Engineer: The target is the UPF0102 protein E8A74_23605 from Polyangiaceae, or possibly one domain of it, and the binder is a 90-residue helical minibinder.

Target sequence: MKRAATRTPVTRPPRPPPASPEVSPSADVRVISPRDARHRAGARAEDAAADHFVRAGCTILGRNVRVGRAEIDLLVRDGVVIVVVEVRTRGPRSYQRALDSIDARKRARLRAAGQRLWTAKFARDERIERMRFDAVAVAFTPEGEPLVEHIKAAF

Starting binder: GDAQVERGLNALSKLLKRRGFSEEDQFKLTQLLEAYLARIDAAPPEEKRALAEEGIREMRRLLESMPGVKPEAAEDAAELIERILREMAA

Predicted complex (target, then binder):
Amino acid sequence: MKRAATRTPVTRPPRPPPASPEVSPSADVRVISPRDARHRAGARAEDAAADHFVRAGCTILGRNVRVGRAEIDLLVRDGVVIVVVEVRTRGPRSYQRALDSIDARKRARLRAAGQRLWTAKFARDERIERMRFDAVAVAFTPEGEPLVEHIKAAF
Amino acid sequence: GDAQVERGLNALSKLLKRRGFSEEDQFKLTQLLEAYLARIDAAPPEEKRALAEEGIREMRRLLESMPGVKPEAAEDAAELIERILREMAA
């Protein structure tokens, strides 16, 4: 007699749902443009950066967080600190310092976004003491291994 | 190092909240202190004291520019900031 064990068939772990329900008429990889390839490279870099923070014991609060006209790549809680993270993908030919890769206008927009989040929410959160603005540069080895450079309080 | 910086910034944040500093002023003060702490940490030993004293002057100037801050609260914040910056430079 088969017990209710049939109620527990071998289950595959569910894959995460796609970020958007939009489906093109065809899932044809041949239509991947250089713009789409850069978008995927940015998403891989963001994944590597998020994983870096999780391994350091942080909580990811959000990705691609819109605040006014600014978009924050990662919003992270590091203990009592809320961290605004700018993520950059670096190729082997990048000789620029990670700090200098974020122009002054971008830095000002991210600081303004951080100040808005502070006054709208985090200043009144008893678990939170302050904010910080970090930069993360991600490069990939030929084997696809991420190499992460993390500059705390970068801007 | 990093632990000393975090302790100092967290201590300032708690004082500012307790003393009723506006949320905007809390943000300004903690951001400026962090910038100076990072500069002091990265500086050669012979330059650290001068940076700390510059930081103290600039933090006091910022405090003096803040409307509605009671003189006692401003002095409490300034004294804490001075201790933090000088300890970082020691």
């Amino acid at each position: 007699m088969k017990r209710a064990a049939t109620r527990t068939p071998v289950t595959r772990p569910p894959r995460p749902p796609p970020a958007s329900p939009e489906v093109s008429p065809s899932a044809d990889v041949r239509v991947i443009s250089p713009r789409d390839a850069r978008h995927r490279a940015g998403a891989r870099a963001e994944d590597a950066a998020a994983d870096h923070f999780v391994r350091a014991g942080c909580t990811i609060l959000g990705r691609n967080v819109r605040v006014g006209r600014a978009e924050i790549d990662l919003l992270v809680r590091d203990g009592v600190v809320i961290v605004v993270v700018e993520v950059r993908t670096r190729g082997p030919r990048s000789y620029q310092r990670a700090l200098d890769s974020i122009d002054a206008r971008k830095r000002a927009r991210l600081r303004a976004a951080g100040q808005r989040l502070w006054t709208a929410k985090f200043a009144r959160d008893e678990r939170i003491e302050r904010m910080r603005f970090d930069a993360v540069a991600v490069a990939f080895t030929p084997e696809g291994e991420p190499l992460v450079e993390h500059i705390k309080a970068a801007f | 190092g990093d632990a000393q910086v975090e302790r100092g910034l967290n201590a300032l944040s708690k004082l500012l909240k307790r003393r009723g500093f506006s949320e905007e002023d809390q943000f300004k003060l903690t951001q400026l202190l962090e910038a100076y702490l990072a500069r002091i940490d990265a500086a050669p030993p012979e330059e650290k004291r001068a940076l700390a004293e510059e930081g103290i002057r600039e933090m006091r100037r910022l405090l003096e520019s803040m409307p509605g801050v009671k003189p006692e609260a401003a002095e409490d914040a300034a004294e804490l900031i001075e201790r933090i910056l000088r300890e970082m430079a020691a």

What is the site like?

Analyst: It spans a target helix carrying Q115, W118 and T119, a loop with E129, a strand from R130 to F133, and the tail from K152 to F155. The binder faces it with helices 1 and 2. All structures and binding outcomes here are computed, not measured. Each variant is compared with the template, meaning the best design so far.

Engineer: What does E23R do on helix 2?

Analyst: It is favored by the calculation and becomes the template. Binder E23 forms a salt bridge with target R124 and rests against T119 and A123. The arginine instead lies on target W118 and hydrogen-bonds to the backbone of F122, A123, D125 and I128. Its several hydrogen-bond donors probably suit the carbonyls where that helix ends. The pose also shifts, pairing binder K17 with target E129 and binder E34 with target R111.

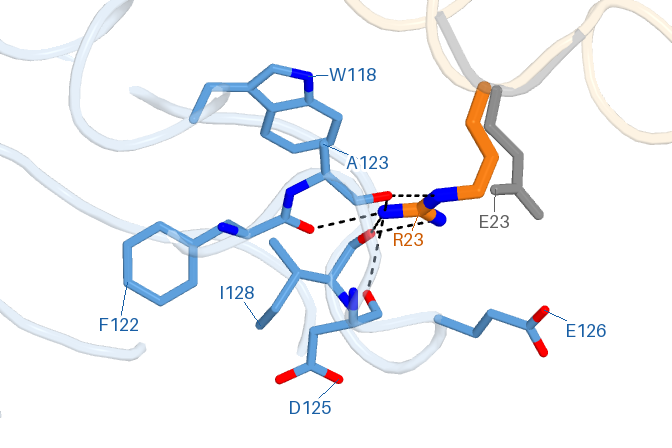
E23R is shown with target W118, F122, A123, D125 and I128, with the old side chain gray, the new one orange and the target residues blue. Dashes in these pictures mark polar contacts in a single prediction; the text counts only contacts that most of the models share.

Engineer: How about E24I/F27H?

Analyst: This variant is expected to be a far weaker binder. In the template, binder E24 only grazes target W118, while binder F27 sits against target Q115, W118 and M131. The variant has no reliable placement, so its contacts are unknown. A more polar ring on that largely hydrophobic patch is the likelier cause, though the changes are not separated.

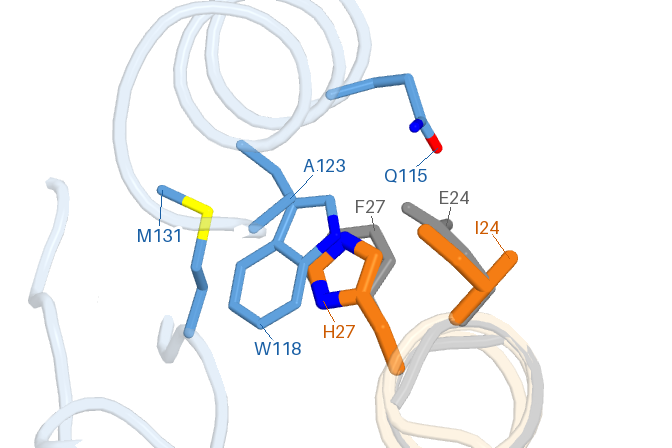
E24I/F27H is overlaid on the template's pose near target Q115, W118 and M131.

Engineer: And E79R, on helix 4?

Analyst: It is about level by the score, so the template keeps E79. Neither side chain makes a lasting contact with the target, although the pose moves and binder E6 comes to touch target K152.

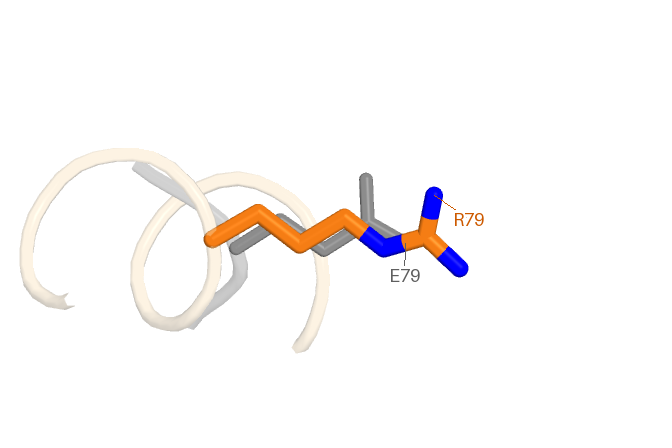
E79R is shown with no target residue near enough to draw.

Engineer: What happens with L9F/E34R?

Analyst: The calculation strongly disfavors it. Binder L9 leans on target R130. Binder E34 pairs with target R111, touches R132 and A153, and hydrogen-bonds to the F133 backbone. No dependable complex is predicted for the variant. Charge repulsion at position 34 is plausible, but the added bulk at 9 could also matter.

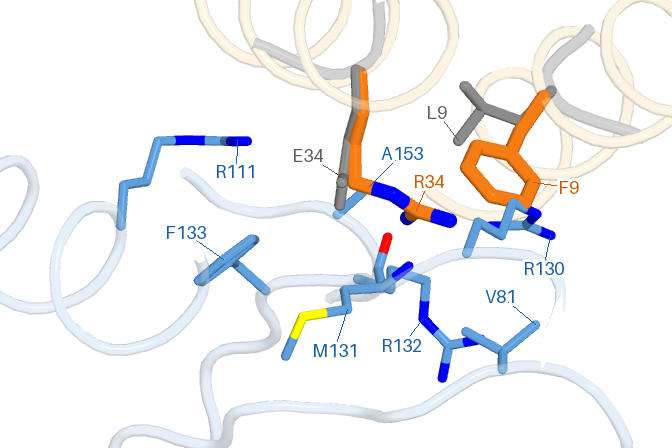
L9F/E34R is overlaid on the template's pose beside target R111, R130, R132 and F133.

Engineer: What about F27E?

Analyst: It is far inferior by the score, and its pose is uncertain. The ring that covers target W118 and M131 gives way to a carboxylate, which probably loses that packing and is costly to bury.

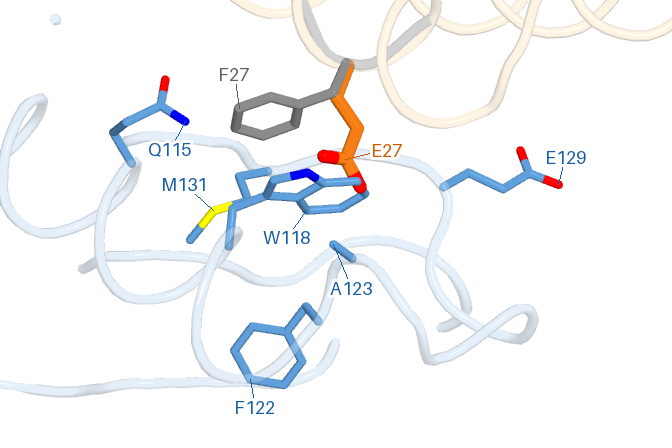
F27E is overlaid on the template's pose by target Q115, W118 and M131.

Engineer: On helix 1, how does K17N fare?

Analyst: A much weaker binder is expected. Binder K17 makes a salt bridge with target E129, and the variant cannot be placed with confidence. Asparagine is neutral and shorter, so it presumably offers neither the charge nor the reach.

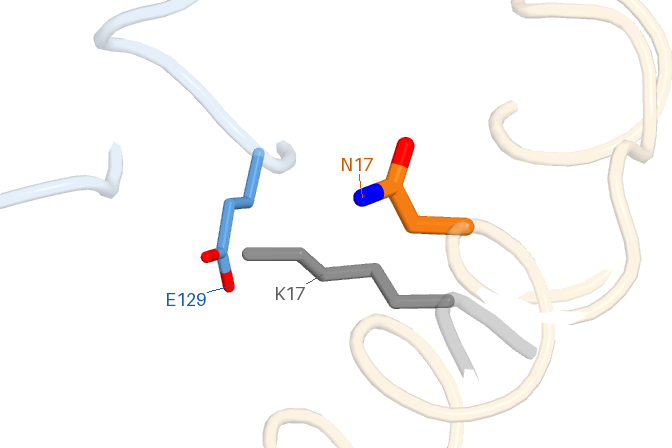
K17N is shown with target E129.

Engineer: And R23M?

Analyst: It is heavily disfavored by the calculation, with no trustworthy pose. Methionine might still lie on target W118, but its side chain cannot donate hydrogen bonds to the target backbone. That suggests binder R23 matters for its polar tip as well as its length.

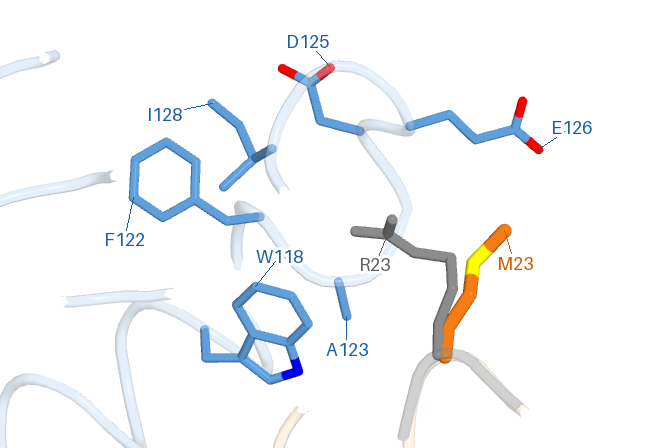
R23M is overlaid on the template's pose among target W118, F122, A123, D125 and I128.

Engineer: What does E34R do alone?

Analyst: By the score it is far inferior, and no clear binding mode emerges. It replaces the partner of target R111 with a like charge, close to target R132 as well, so repulsion is likely. This change is damaging without L9F, whose own effect stays unknown.

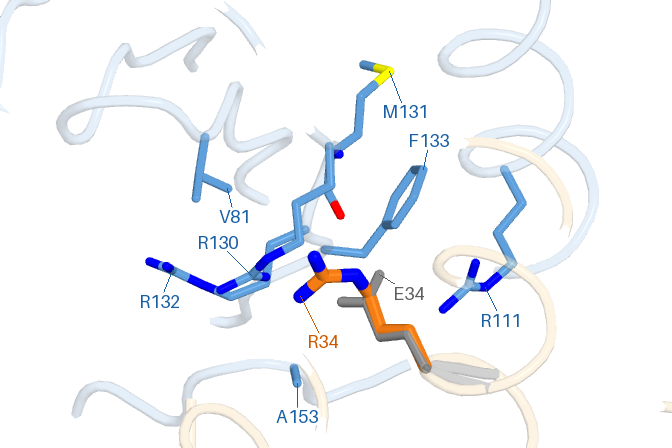
E34R is overlaid on the template's pose near target R111, R130 and R132.

Engineer: How does F27D/E34Q compare?

Analyst: It is expected to bind far more weakly, and its placement is unresolved. Aspartate removes the ring from target W118 and M131, while glutamine removes the charge facing target R111. Either could be responsible, so this does not show whether glutamine alone is tolerated.

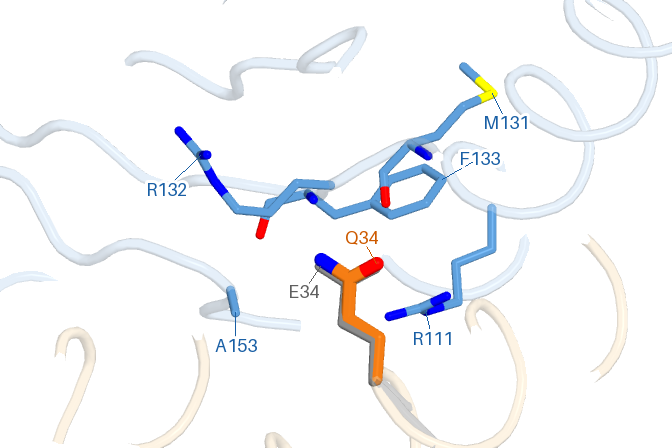
The E34Q change is overlaid on the template's pose with target R111, R132, F133 and A153.

Engineer: What about N10R, on helix 1?

Analyst: The calculation strongly favors it, and it joins E23R in the template. Binder N10 hydrogen-bonds to target R130, whereas the arginine forms a salt bridge with target E129. Binder D2 also gains a salt bridge to target K152, while binder E6 loses one to target R132. Better charge matching at the acidic loop may explain the gain.

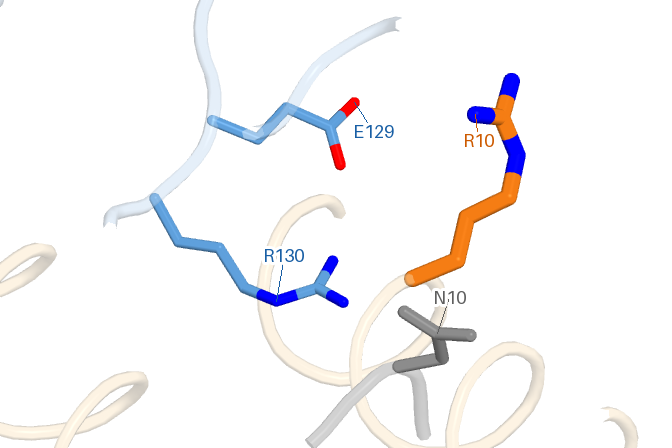
N10R is shown beside target E129 and R130.

Engineer: And L9Y/E34K?

Analyst: That pair is far inferior by the score and yields no credible pose. In this template, binder L9 and E34 both meet target R130, by packing and by a salt bridge respectively. Lysine probably repels that arginine, though the tyrosine's share cannot be separated.

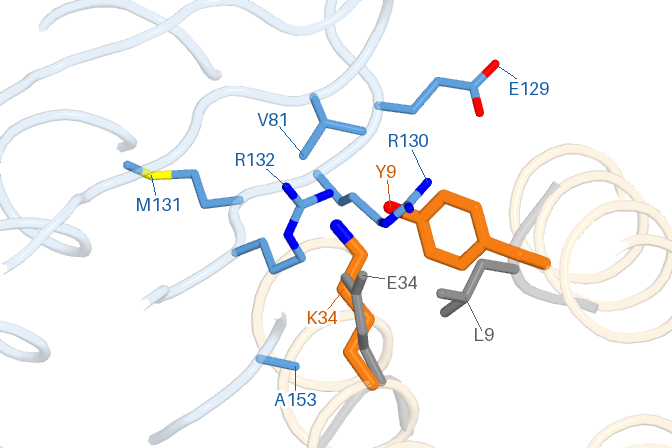
L9Y/E34K is overlaid on the template's pose near target E129, R130 and R132.

Engineer: What does E34M give?

Analyst: It is expected to be a much weaker binder. In a shifted pose, methionine nestles against target R132, F133 and A153, but the salt bridge to R130 is gone. Binder D2 and R10 lose their salt bridges too, although binder E6 regains one. The added packing apparently cannot make up for the lost charge pairs.

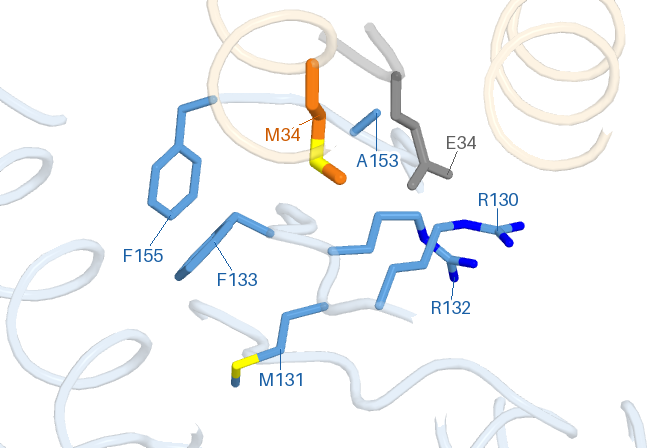
E34M is shown with target R130, R132, F133 and A153.

Engineer: How about E24D?

Analyst: The calculation has no real preference, so E24 stays. The glutamate hydrogen-bonds to target Q115 and T119, and the aspartate to target W118 and T119, which looks like an even trade.

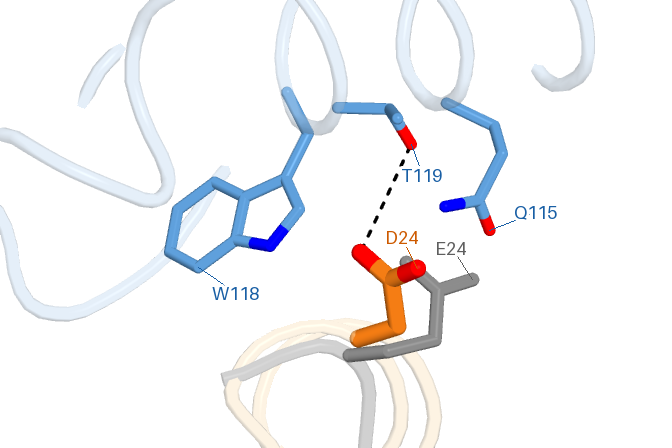
E24D is shown next to target Q115, W118 and T119.

Engineer: And E34W?

Analyst: It is sharply disfavored by the calculation, with no settled pose. Tryptophan cannot keep the salt bridge to target R130, and its bulk may fit poorly beside target R132. Loss of the negative charge is common to every replacement tried here.

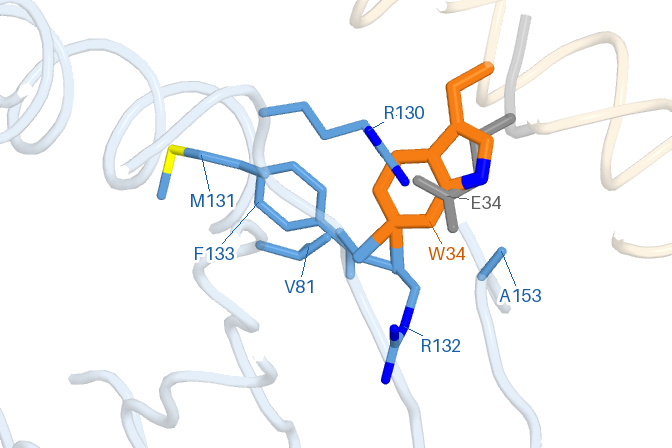
E34W is overlaid on the template's pose by target R130, R132, F133 and A153.

Engineer: What comes of S13N/A35V?

Analyst: This variant is superior by the score, and both changes enter the template. Binder position 13 touches target E129 as either serine or asparagine. Binder A35 has no persistent contact, but valine reaches target F155, and binder Q31 gains a hydrogen bond to that residue's backbone. Binder R10 loses its salt bridge to target E129. The new hold on the tail may be the benefit, but neither change is tested alone.

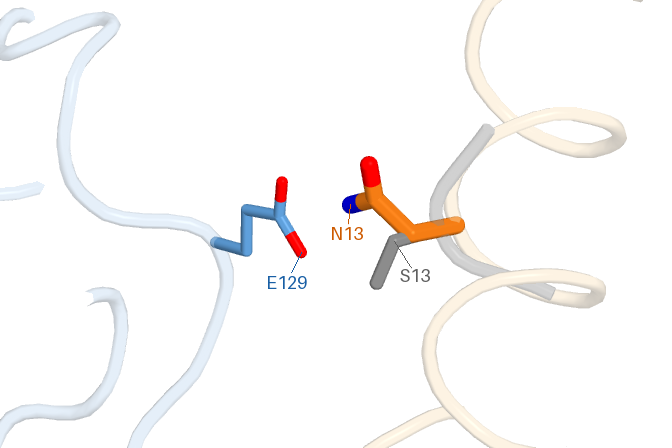
The S13N change is shown with target E129.

Engineer: What about E24Y?

Analyst: It is expected to bind about equally well, and the template stands. Binder E24 touches and hydrogen-bonds to target T119, while tyrosine bonds to target Q115 instead. The position seems to accept quite different hydrogen-bonding side chains.

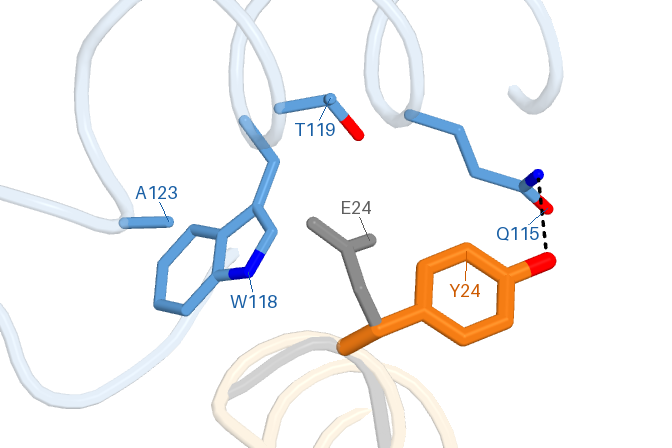
E24Y is shown near target Q115, W118, T119 and A123.

Engineer: Which design is best overall?

Analyst: The one carrying N10R/S13N/E23R/A35V. It is expected to be a far stronger binder than the start, and its interface is predicted with confidence.

Final binder: GDAQVERGLRALNKLLKRRGFSREDQFKLTQLLEVYLARIDAAPPEEKRALAEEGIREMRRLLESMPGVKPEAAEDAAELIERILREMAA

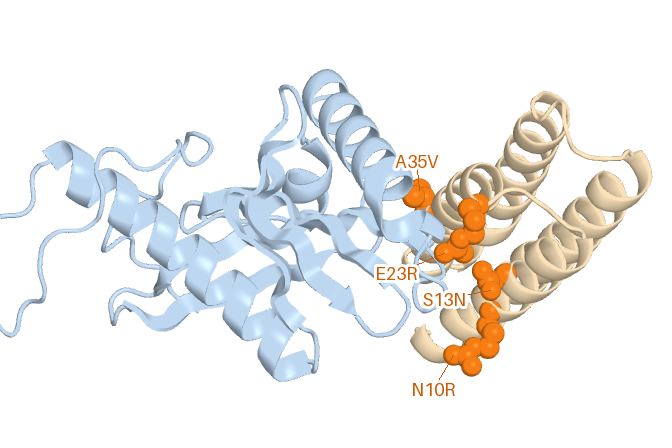
The whole final complex is shown with the target pale blue, the binder pale orange and the side chains that differ from the start as orange spheres.

Engineer: So what does this target want from a binder?

Analyst: On binder helix 2, the predictions favor arginine at 23 to hydrogen-bond to the target backbone between F122 and I128, phenylalanine at 27 to cover target W118 and M131, and glutamate at 34 to face the target's arginines. On helix 1, they favor long, positive side chains at 10 and 17 near target E129, although neither salt bridge persists in the final model, so contacts explain that preference only partly. Asparagine at 13 and valine at 35 are favored together, with the valine on target F155.

The predictions argue against an acid, and probably histidine, at binder position 27, positive or hydrophobic residues at 34, methionine at 23 and asparagine at 17. The single changes tried at 24 and 79 make little difference.